# Fitting a helical minibinder to Csac_2148

An exposed protein surface poses a chemical problem: a binder must cover its nonpolar groups while leaving its charged and polar groups with partners or water. The target here was the UPF0102 protein Csac_2148 from Caldicellulosiruptor saccharolyticus, at a site that mixed both kinds of chemistry across a short helix, strands and loops. All structures were computed, and every verdict on binding came from prediction rather than measurement.

Target sequence: MNKRELGNSGEEKAVEFLKKMGYEILHRNFRCKLGEVDIIAKEGNTIVFVEVKTRRSLKFGYPSEAITMTKQRHLKRVAEYFVQRQKAKNCMYRFDVVEVYMNVKNEVLDINLIKNAF

Starting binder sequence: GAEELIEEMADLEEGFVEAVKELRRKLAELAEMGLRGGPESNRVMAKYMKKFKKYRKAFNKVEKRLKEVLAQ

Structure prediction before any mutation:
């Protein structure tokens, strides 16, 4: 499984996991002129922008890598763009991270949800 | 051969993830006691970081051998 296929598989597992956790999935791989976000979901009245990190190899370190400040700024701009276009005014929103741990055989070993990651 | 090395790598990854889960549990226990971020928390983190390094070192050795086998 190449890197793109691994990322897609990790995202699919994250979606299944988030649904089980009570999230409503609104968009996958949302793109606009300001950037991209892996998953846009809803938990109650809060719009949740989710970054999925698929981890396969121990050589990429632990603990989980933080989202860079540059990526955080891009995600925040996408979030503001999306929220401005919602019917409900003053929508609450947040950023979550889902970590999907896969082994060298591409089997899922663990999924970890980090709410309010930044 | 290659299959055995891949299985060994997968076993190491499984052990690593179990150690991560164990660390999460210990840190959650400390948080319930109001001790998150303190000296006890730091000692637990140091212990598990050593354990993670051992897993990574073992994994890198097996991966190197797998690459050598596949290059033949």
């Amino acid at each position: 499984m190449n890197k793109r296929e691994l990322g897609n598989s990790g995202e699919e597992k994250a979606v299944e996991f988030l649904k089980k956790m009570g999230y409503e999935i609104l968009h996958r791989n949302f793109r606009c002129k300001l950037g991209e976000v892996d998953i846009i979901a809803k938990e109650g009245n809060t719009i949740v922008f989710v970054e999925v990190k698929t981890r396969r190899s121990l050589k990429f370190g632990y603990p989980s890598e933080a989202i860079t400040m540059t990526k955080q700024r891009h995600l925040k701009r996408v979030a503001e763009y999306f929220v401005q276009r919602q019917k409900a005014k003053n929508c609450m929103y947040r950023f979550d991270v889902v970590e999907v741990y896969m082994n060298v055989k591409n089997e899922v070993l663990d999924i970890n949800l980090i709410k309010n990651a930044f | 051969g290659a299959e055995e090395l891949i299985e060994e790598m997968a076993d190491l990854e499984e052990g690593f993830v179990e150690a991560v889960k164990e660390l999460r549990r210990k840190l959650a226990e400390l948080a319930e006691m109001g001790l998150r971020g303190g000296p006890e928390s730091n000692r637990v983190m140091a212990k598990y970081m050593k354990k993670f390094k051992k897993y990574r070192k073992a994994f890198n050795k097996v991966e190197k051998r797998l690459k050598e086998v596949l290059a033949q």

The 72-residue binder began with two helices against the site. Its first helix ran along target residues including V104, K105, L109 and D110, while its second met target L58, K59 and Y62. A script chose the mutations, all in the binder, and each design was built on and compared with the running best.

## 1. Positions 7, 16 and 52

The mutations were E to R at position 7, F to M at 16 and F to Y at 52. Predicted affinity was far lower, with no reliable pose. E7 had formed a salt bridge with target K105, which arginine would be expected to repel. F16 and F52 had rested on target L58 and Y62, respectively, so altered packing could also have contributed.

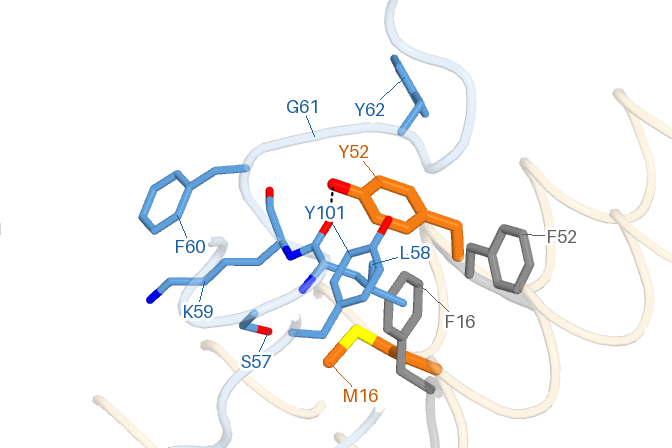
Binder F to Y at 52 and F to M at 16 near target L58 and Y62, with old side chains gray, new ones orange and target residues blue. Here and below, any dashes link polar atoms that lie close in one sampled model; only those that persist from model to model count as bonds in the text.

## 2. Positions 21, 59 and 63

This design changed K to E at position 21, F to W at 59 and E to D at 63. Predicted affinity fell sharply, and the placement became uncertain. K21 had touched target D110, so glutamate may have brought two negative charges together. Tryptophan also added bulk where F59 had met target L58, and aspartate shortened the partner of target K59.

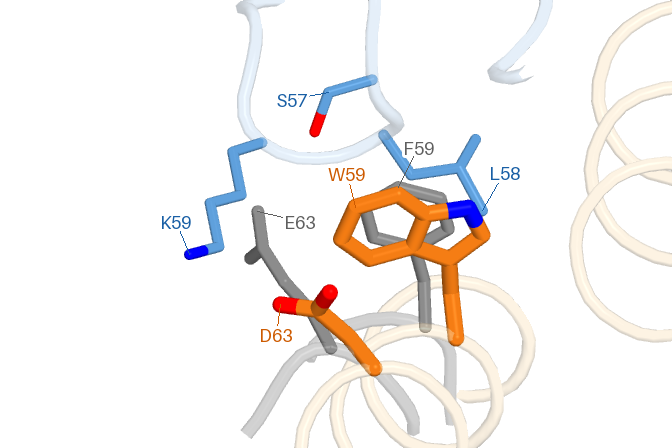
Binder F to W at 59 and E to D at 63, beside target S57, L58 and K59.

## 3. Positions 1, 20 and 46

Changing G to S at position 1, V to T at 20 and A to R at 46 left predicted affinity about the same. None of the original residues had touched the target consistently. T20 reached target P63, and binder E13 and F59 picked up target S57, but these additions brought no clear benefit. The start remained the running best.

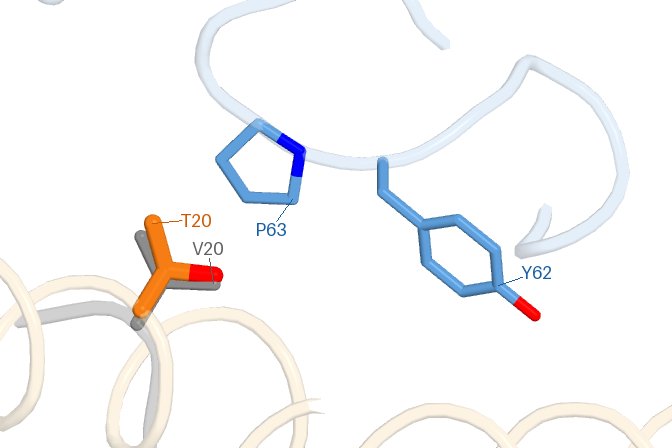
Binder V to T at 20, with target Y62 and P63.

## 4. Positions 13, 14 and 52

With E to Y at position 13, E to K at 14 and F to L at 52, predicted affinity was much lower and no dependable pose emerged. E13 had lain against target L58, N103 and V104, hydrogen bonding to the V104 backbone. A bulky ring may have suited that spot poorly. E14 had only grazed target L109, while leucine removed the ring that had met target Y62.

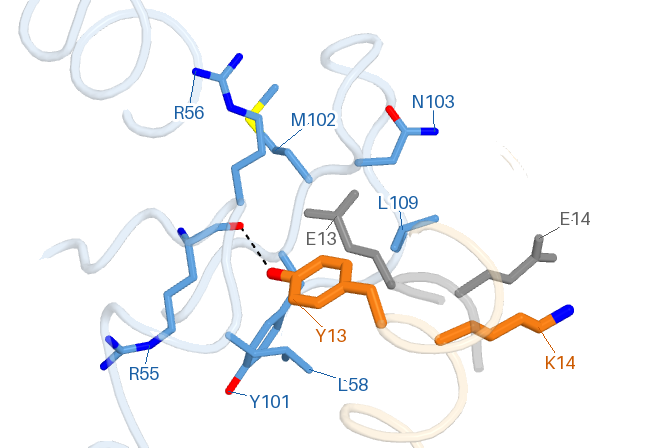
Binder E to Y at 13 and E to K at 14, near target L58, N103 and L109.

## 5. Positions 24, 55 and 60

Next came R to H at position 24, Y to F at 55 and N to D at 60. Predicted affinity dropped steeply, leaving the pose unresolved. R24 had paired with target D110 and touched N112, and the shorter, mostly neutral histidine probably could not keep that salt bridge. Y55 and N60 had made little or no contact, though their mutations could not be excluded as causes.

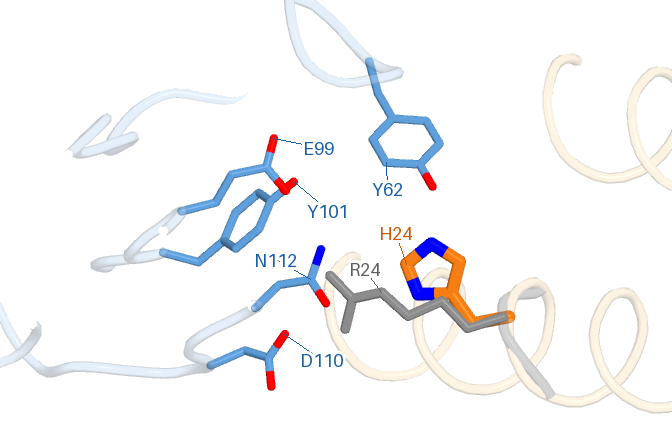
Binder R to H at 24, overlaid on the earlier pose near target D110 and N112.

## 6. Positions 7, 16 and 63

This design carried E to M at position 7, F to E at 16 and E to Y at 63. Its predicted affinity was far lower, without a trustworthy pose. The mutations removed the acidic partners of target K105 and K59 and put a charge where F16 had covered target L58. Any of these could have been costly.

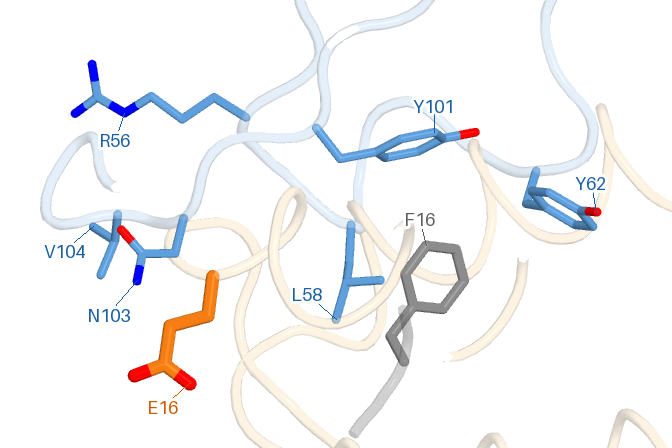
Binder F to E at 16, overlaid on the earlier pose near target L58 and Y62.

## 7. Positions 12, 13 and 21

The mutations L to F at position 12, E to K at 13 and K to R at 21 gave much lower predicted affinity and no settled placement. L12 had merely brushed target L58, and arginine kept a positive charge near target D110. Lysine at 13 was a plausible cause, since its ammonium group cannot accept a hydrogen bond as a carboxylate can.

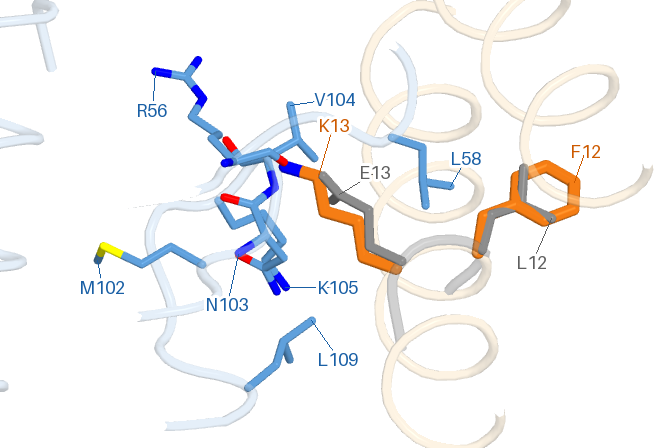
Binder E to K at 13 and L to F at 12, overlaid on the earlier pose near target L58, N103 and V104.

## 8. Positions 10 and 21

After A to V at position 10 and K to L at 21, predicted affinity was essentially unchanged. V10 leaned on target K105, which alanine had only skimmed, while L21 nearly lost touch with target D110. Target V104 exchanged packing with binder E13 for packing with F59. A positive charge at 21 appeared dispensable, and the running best was kept.

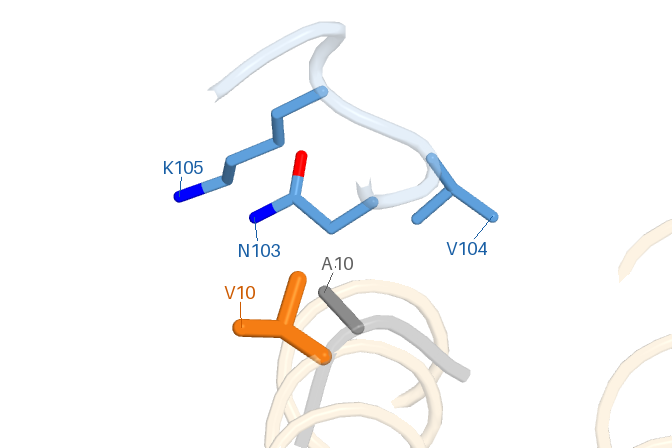
Binder A to V at 10, beside target N103, V104 and K105.

## 9. Positions 17 and 52

Here the mutations were V to L at position 17 and F to L at 52. Predicted affinity was lower, and the pose was uncertain. V17 had fitted against target Y101, L109 and D110, and F52 against target Y62. Both replacements were still hydrophobic, suggesting that shape mattered at one or both positions.

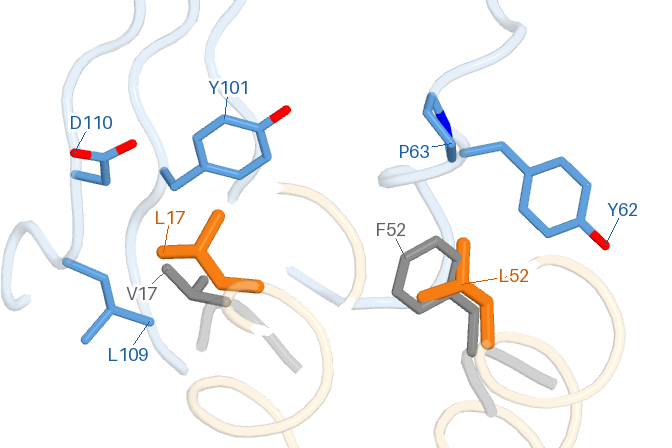
Binder V to L at 17 and F to L at 52, with target Y62, Y101, L109 and D110.

## 10. Positions 36 and 56

Changing R to A at both position 36 and position 56 made no appreciable difference to predicted affinity. The loop residue R36 had held no lasting contact. R56 had lain against target L58, which alanine scarcely reached, so that packing seemed to contribute little. Neither mutation was carried forward.

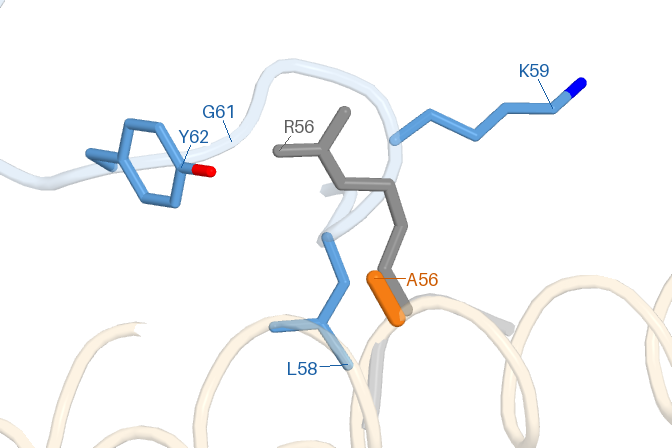
Binder R to A at 56, near target L58 and K59.

## 11. Positions 9 and 55

This design combined M to F at position 9 with Y to F at 55. Predicted affinity was far lower, and no convincing pose was found. Flexible M9 had rested on target V104, where a rigid ring may have fitted badly. However, design 5 had also lost the Y55 hydroxyl, so that mutation remained a suspect despite the slight contact of Y55 with target L58.

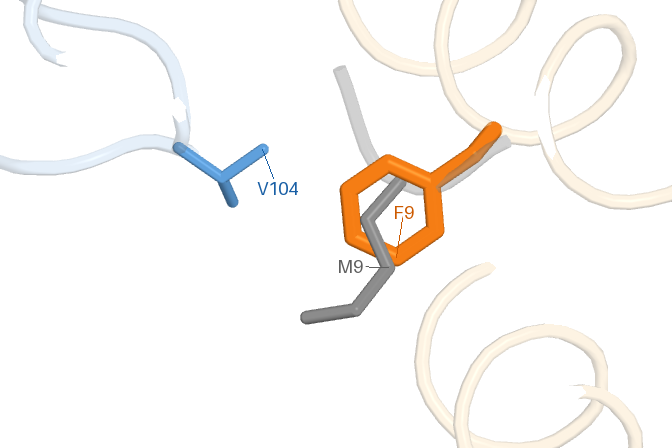
Binder M to F at 9, beside target V104.

## 12. Positions 13 and 60

With E to L at position 13 and N to D at 60, predicted affinity declined sharply and the binder had no reliable placement. Leucine could offer packing to target L58 and V104, but its side chain could not hydrogen bond. N60 had lacked a stable contact, making position 13 the likelier cause, although the same mutation at 60 had appeared in design 5.

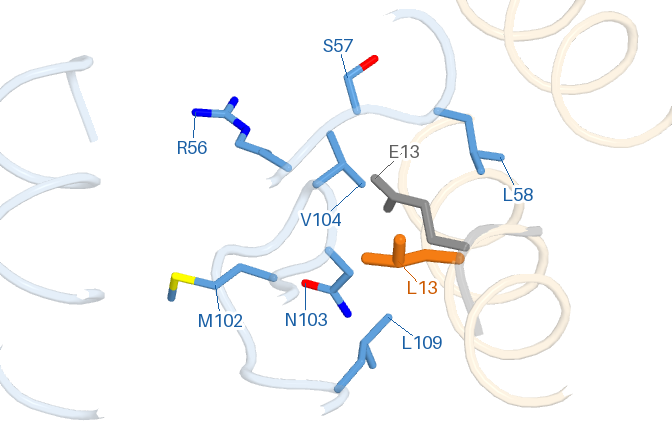
Binder E to L at 13, overlaid on the earlier pose near target L58, N103 and V104.

## 13. Positions 6, 13 and 59

The mutations were I to E at position 6, E to V at 13 and F to V at 59. Much lower predicted affinity followed, again with an unresolved pose. I6 had packed against target K105, and F59 against target L58. Besides disturbing those contacts, the design removed the carboxylate near the target V104 backbone, a plausible liability shared with designs 4, 7 and 12.

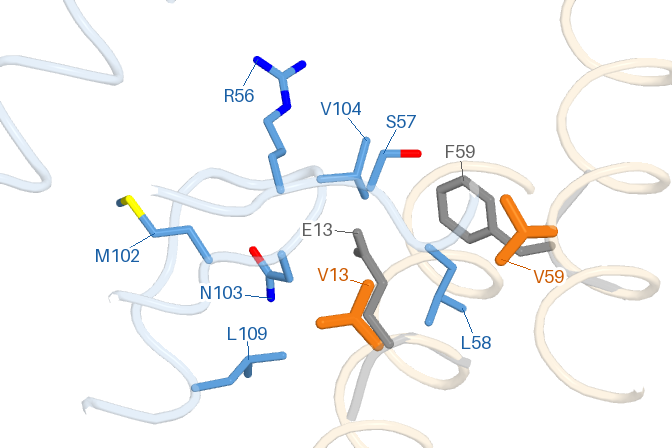
Binder E to V at 13 and F to V at 59, overlaid on the earlier pose near target L58 and V104.

## 14. Positions 13 and 38

This design changed E to D at position 13 and G to S at 38. Predicted affinity was far higher, and it became the running best. D13 kept the hydrogen bond to the target V104 backbone and added bonds to target S57 and the L58 backbone, while binder M49 left target Y62. The shorter side chain probably placed its carboxylate better among these polar groups. S38 made no sustained contact, though an indirect contribution remained possible.

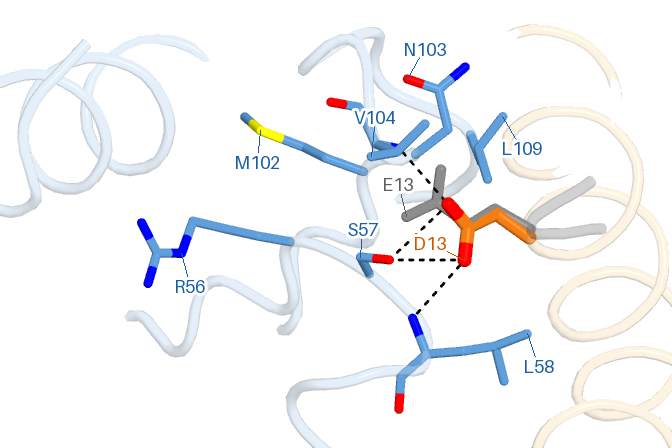
Binder E to D at 13, among target S57, L58, N103 and V104.

## 15. Positions 22, 31 and 59

On that background came E to K at position 22, A to I at 31 and F to Y at 59. Predicted affinity rose greatly, and all three were carried forward in the new running best. I31 reached target I114 and A117, extending the nonpolar contact where alanine had made none. Y59 still packed on target L58, as phenylalanine had, and added a hydrogen bond to target S57. K22 stayed off the interface.

The pose also shifted. Binder D13 gained target F60 but lost its bond to the L58 backbone, while F16 left target L58 and V17 left target Y101. No single mutation could be credited with the gain.

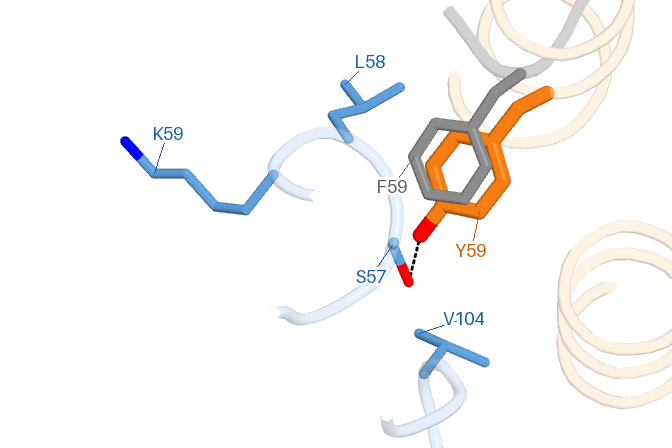
Binder F to Y at 59, beside target S57, L58 and K59.

## 16. Positions 7, 25 and 27

The mutations E to T at position 7, R to S at 25 and L to F at 27 lowered predicted affinity. Threonine gave up the salt bridge to target K105. Serine lost the R25 salt bridge to target D110 and hydrogen bond to N112, and F27 did not keep leucine's contact with target P63. Renewed packing by binder F16 and V17 apparently could not compensate.

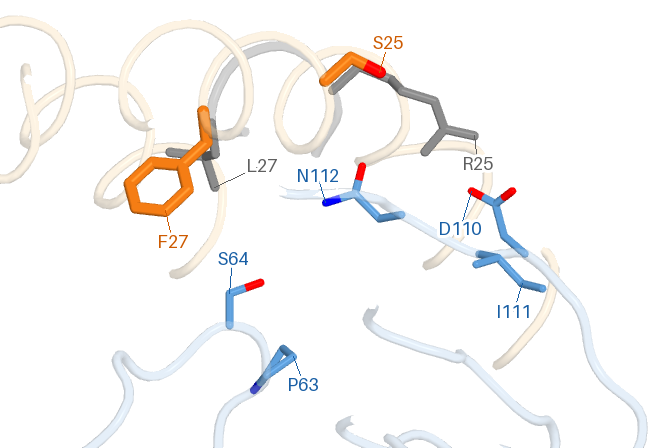
Binder R to S at 25 and L to F at 27, with target P63, D110 and N112.

## 17. Positions 17, 52 and 56

With V to F at position 17, F to L at 52 and R to F at 56, predicted affinity was far lower. F17 kept target L109 but traded F60 for Y101. F52 had covered target L58, F60 and G61, whereas leucine made no persistent contact. F56 gained packing on target L58, but that seemed a poor exchange for the lost coverage of F60.

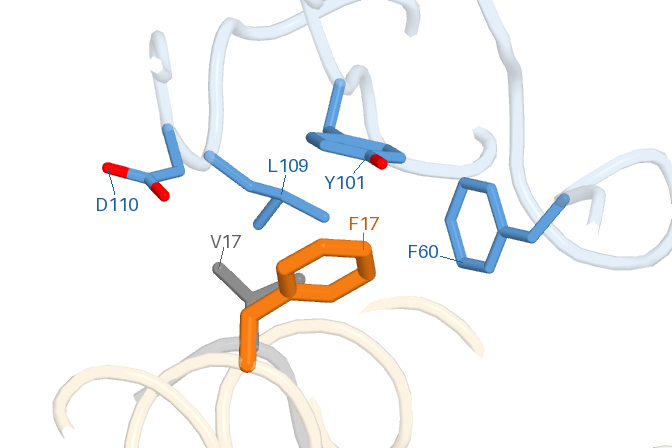
Binder V to F at 17, near target F60, Y101 and L109.

## 18. Positions 31 and 52

This design changed I to W at position 31 and F to S at 52. Predicted affinity fell a long way. W31 kept target I114 and reached P63 and S64, but lost A117. S52 left the target helix, and binder D13 and V17 also lost target F60. Uncovering this nonpolar patch was a likely cause, although tryptophan's effect could not be separated out.

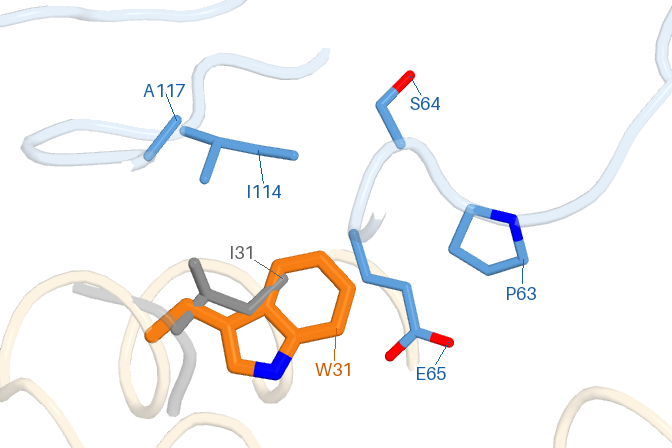
Binder I to W at 31, among target P63, S64, I114 and A117.

## 19. Positions 31 and 59

The mutations I to A at position 31 and Y to F at 59 gave far lower predicted affinity. A31 lost target I114 and A117, and F59 lost the hydrogen bond to target S57. The pose shifted, with binder F16 moving from target F60 back to L58. Because K22 was retained, this reversal suggested that I31, Y59 or both underlay the gain in design 15.

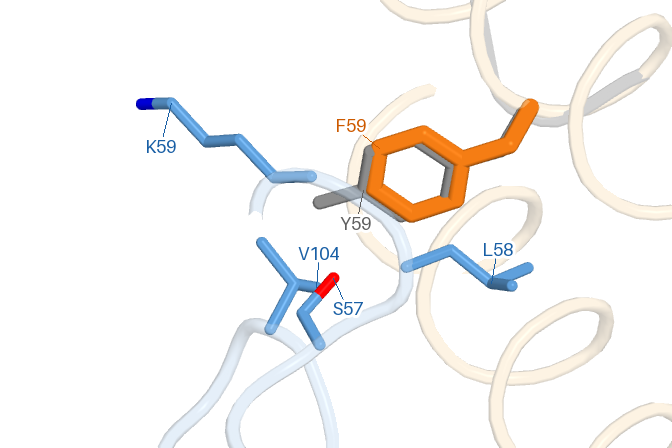
Binder Y to F at 59, near target S57, L58, K59 and V104.

## What the predictions favored

Design 15 was the best overall, with a confidently modelled interface and far higher predicted affinity than the start. It carried the new residues D13, K22, I31, S38 and Y59.

Final binder sequence: GAEELIEEMADLDEGFVEAVKKLRRKLAELIEMGLRGSPESNRVMAKYMKKFKKYRKAYNKVEKRLKEVLAQ

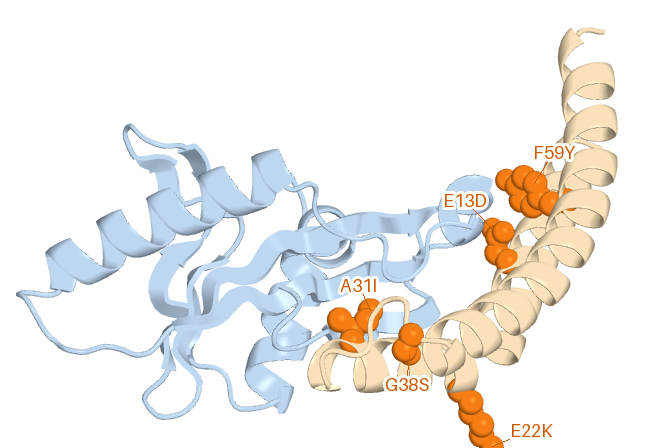
The final complex, with the target pale blue, the binder pale orange and side chains that differ from the start as orange spheres.

The predictions favored a short acidic side chain at binder position 13, hydrogen bonding to target S57 and the V104 backbone. Tyrosines at 55 and 59 supplied further hydrogen bonds to S57. Around this polar center, binder F16, V17 and F52 covered target F60, L27 and Y48 met target P63, and a branched hydrophobic residue at 31 reached target I114 and A117. Complementary charges completed the interface, with binder E7 at target K105 and binder R24 and R25 at target D110.

The predictions disfavored nonpolar, aromatic or positive residues at 13, larger side chains at 17, replacement of F52 or Y55, and removal of those salt bridges. Since mutations always came in groups, these preferences remained inferences. Overall, the modelled target favored well-placed hydrogen bonds beside closely fitted nonpolar packing over added bulk alone.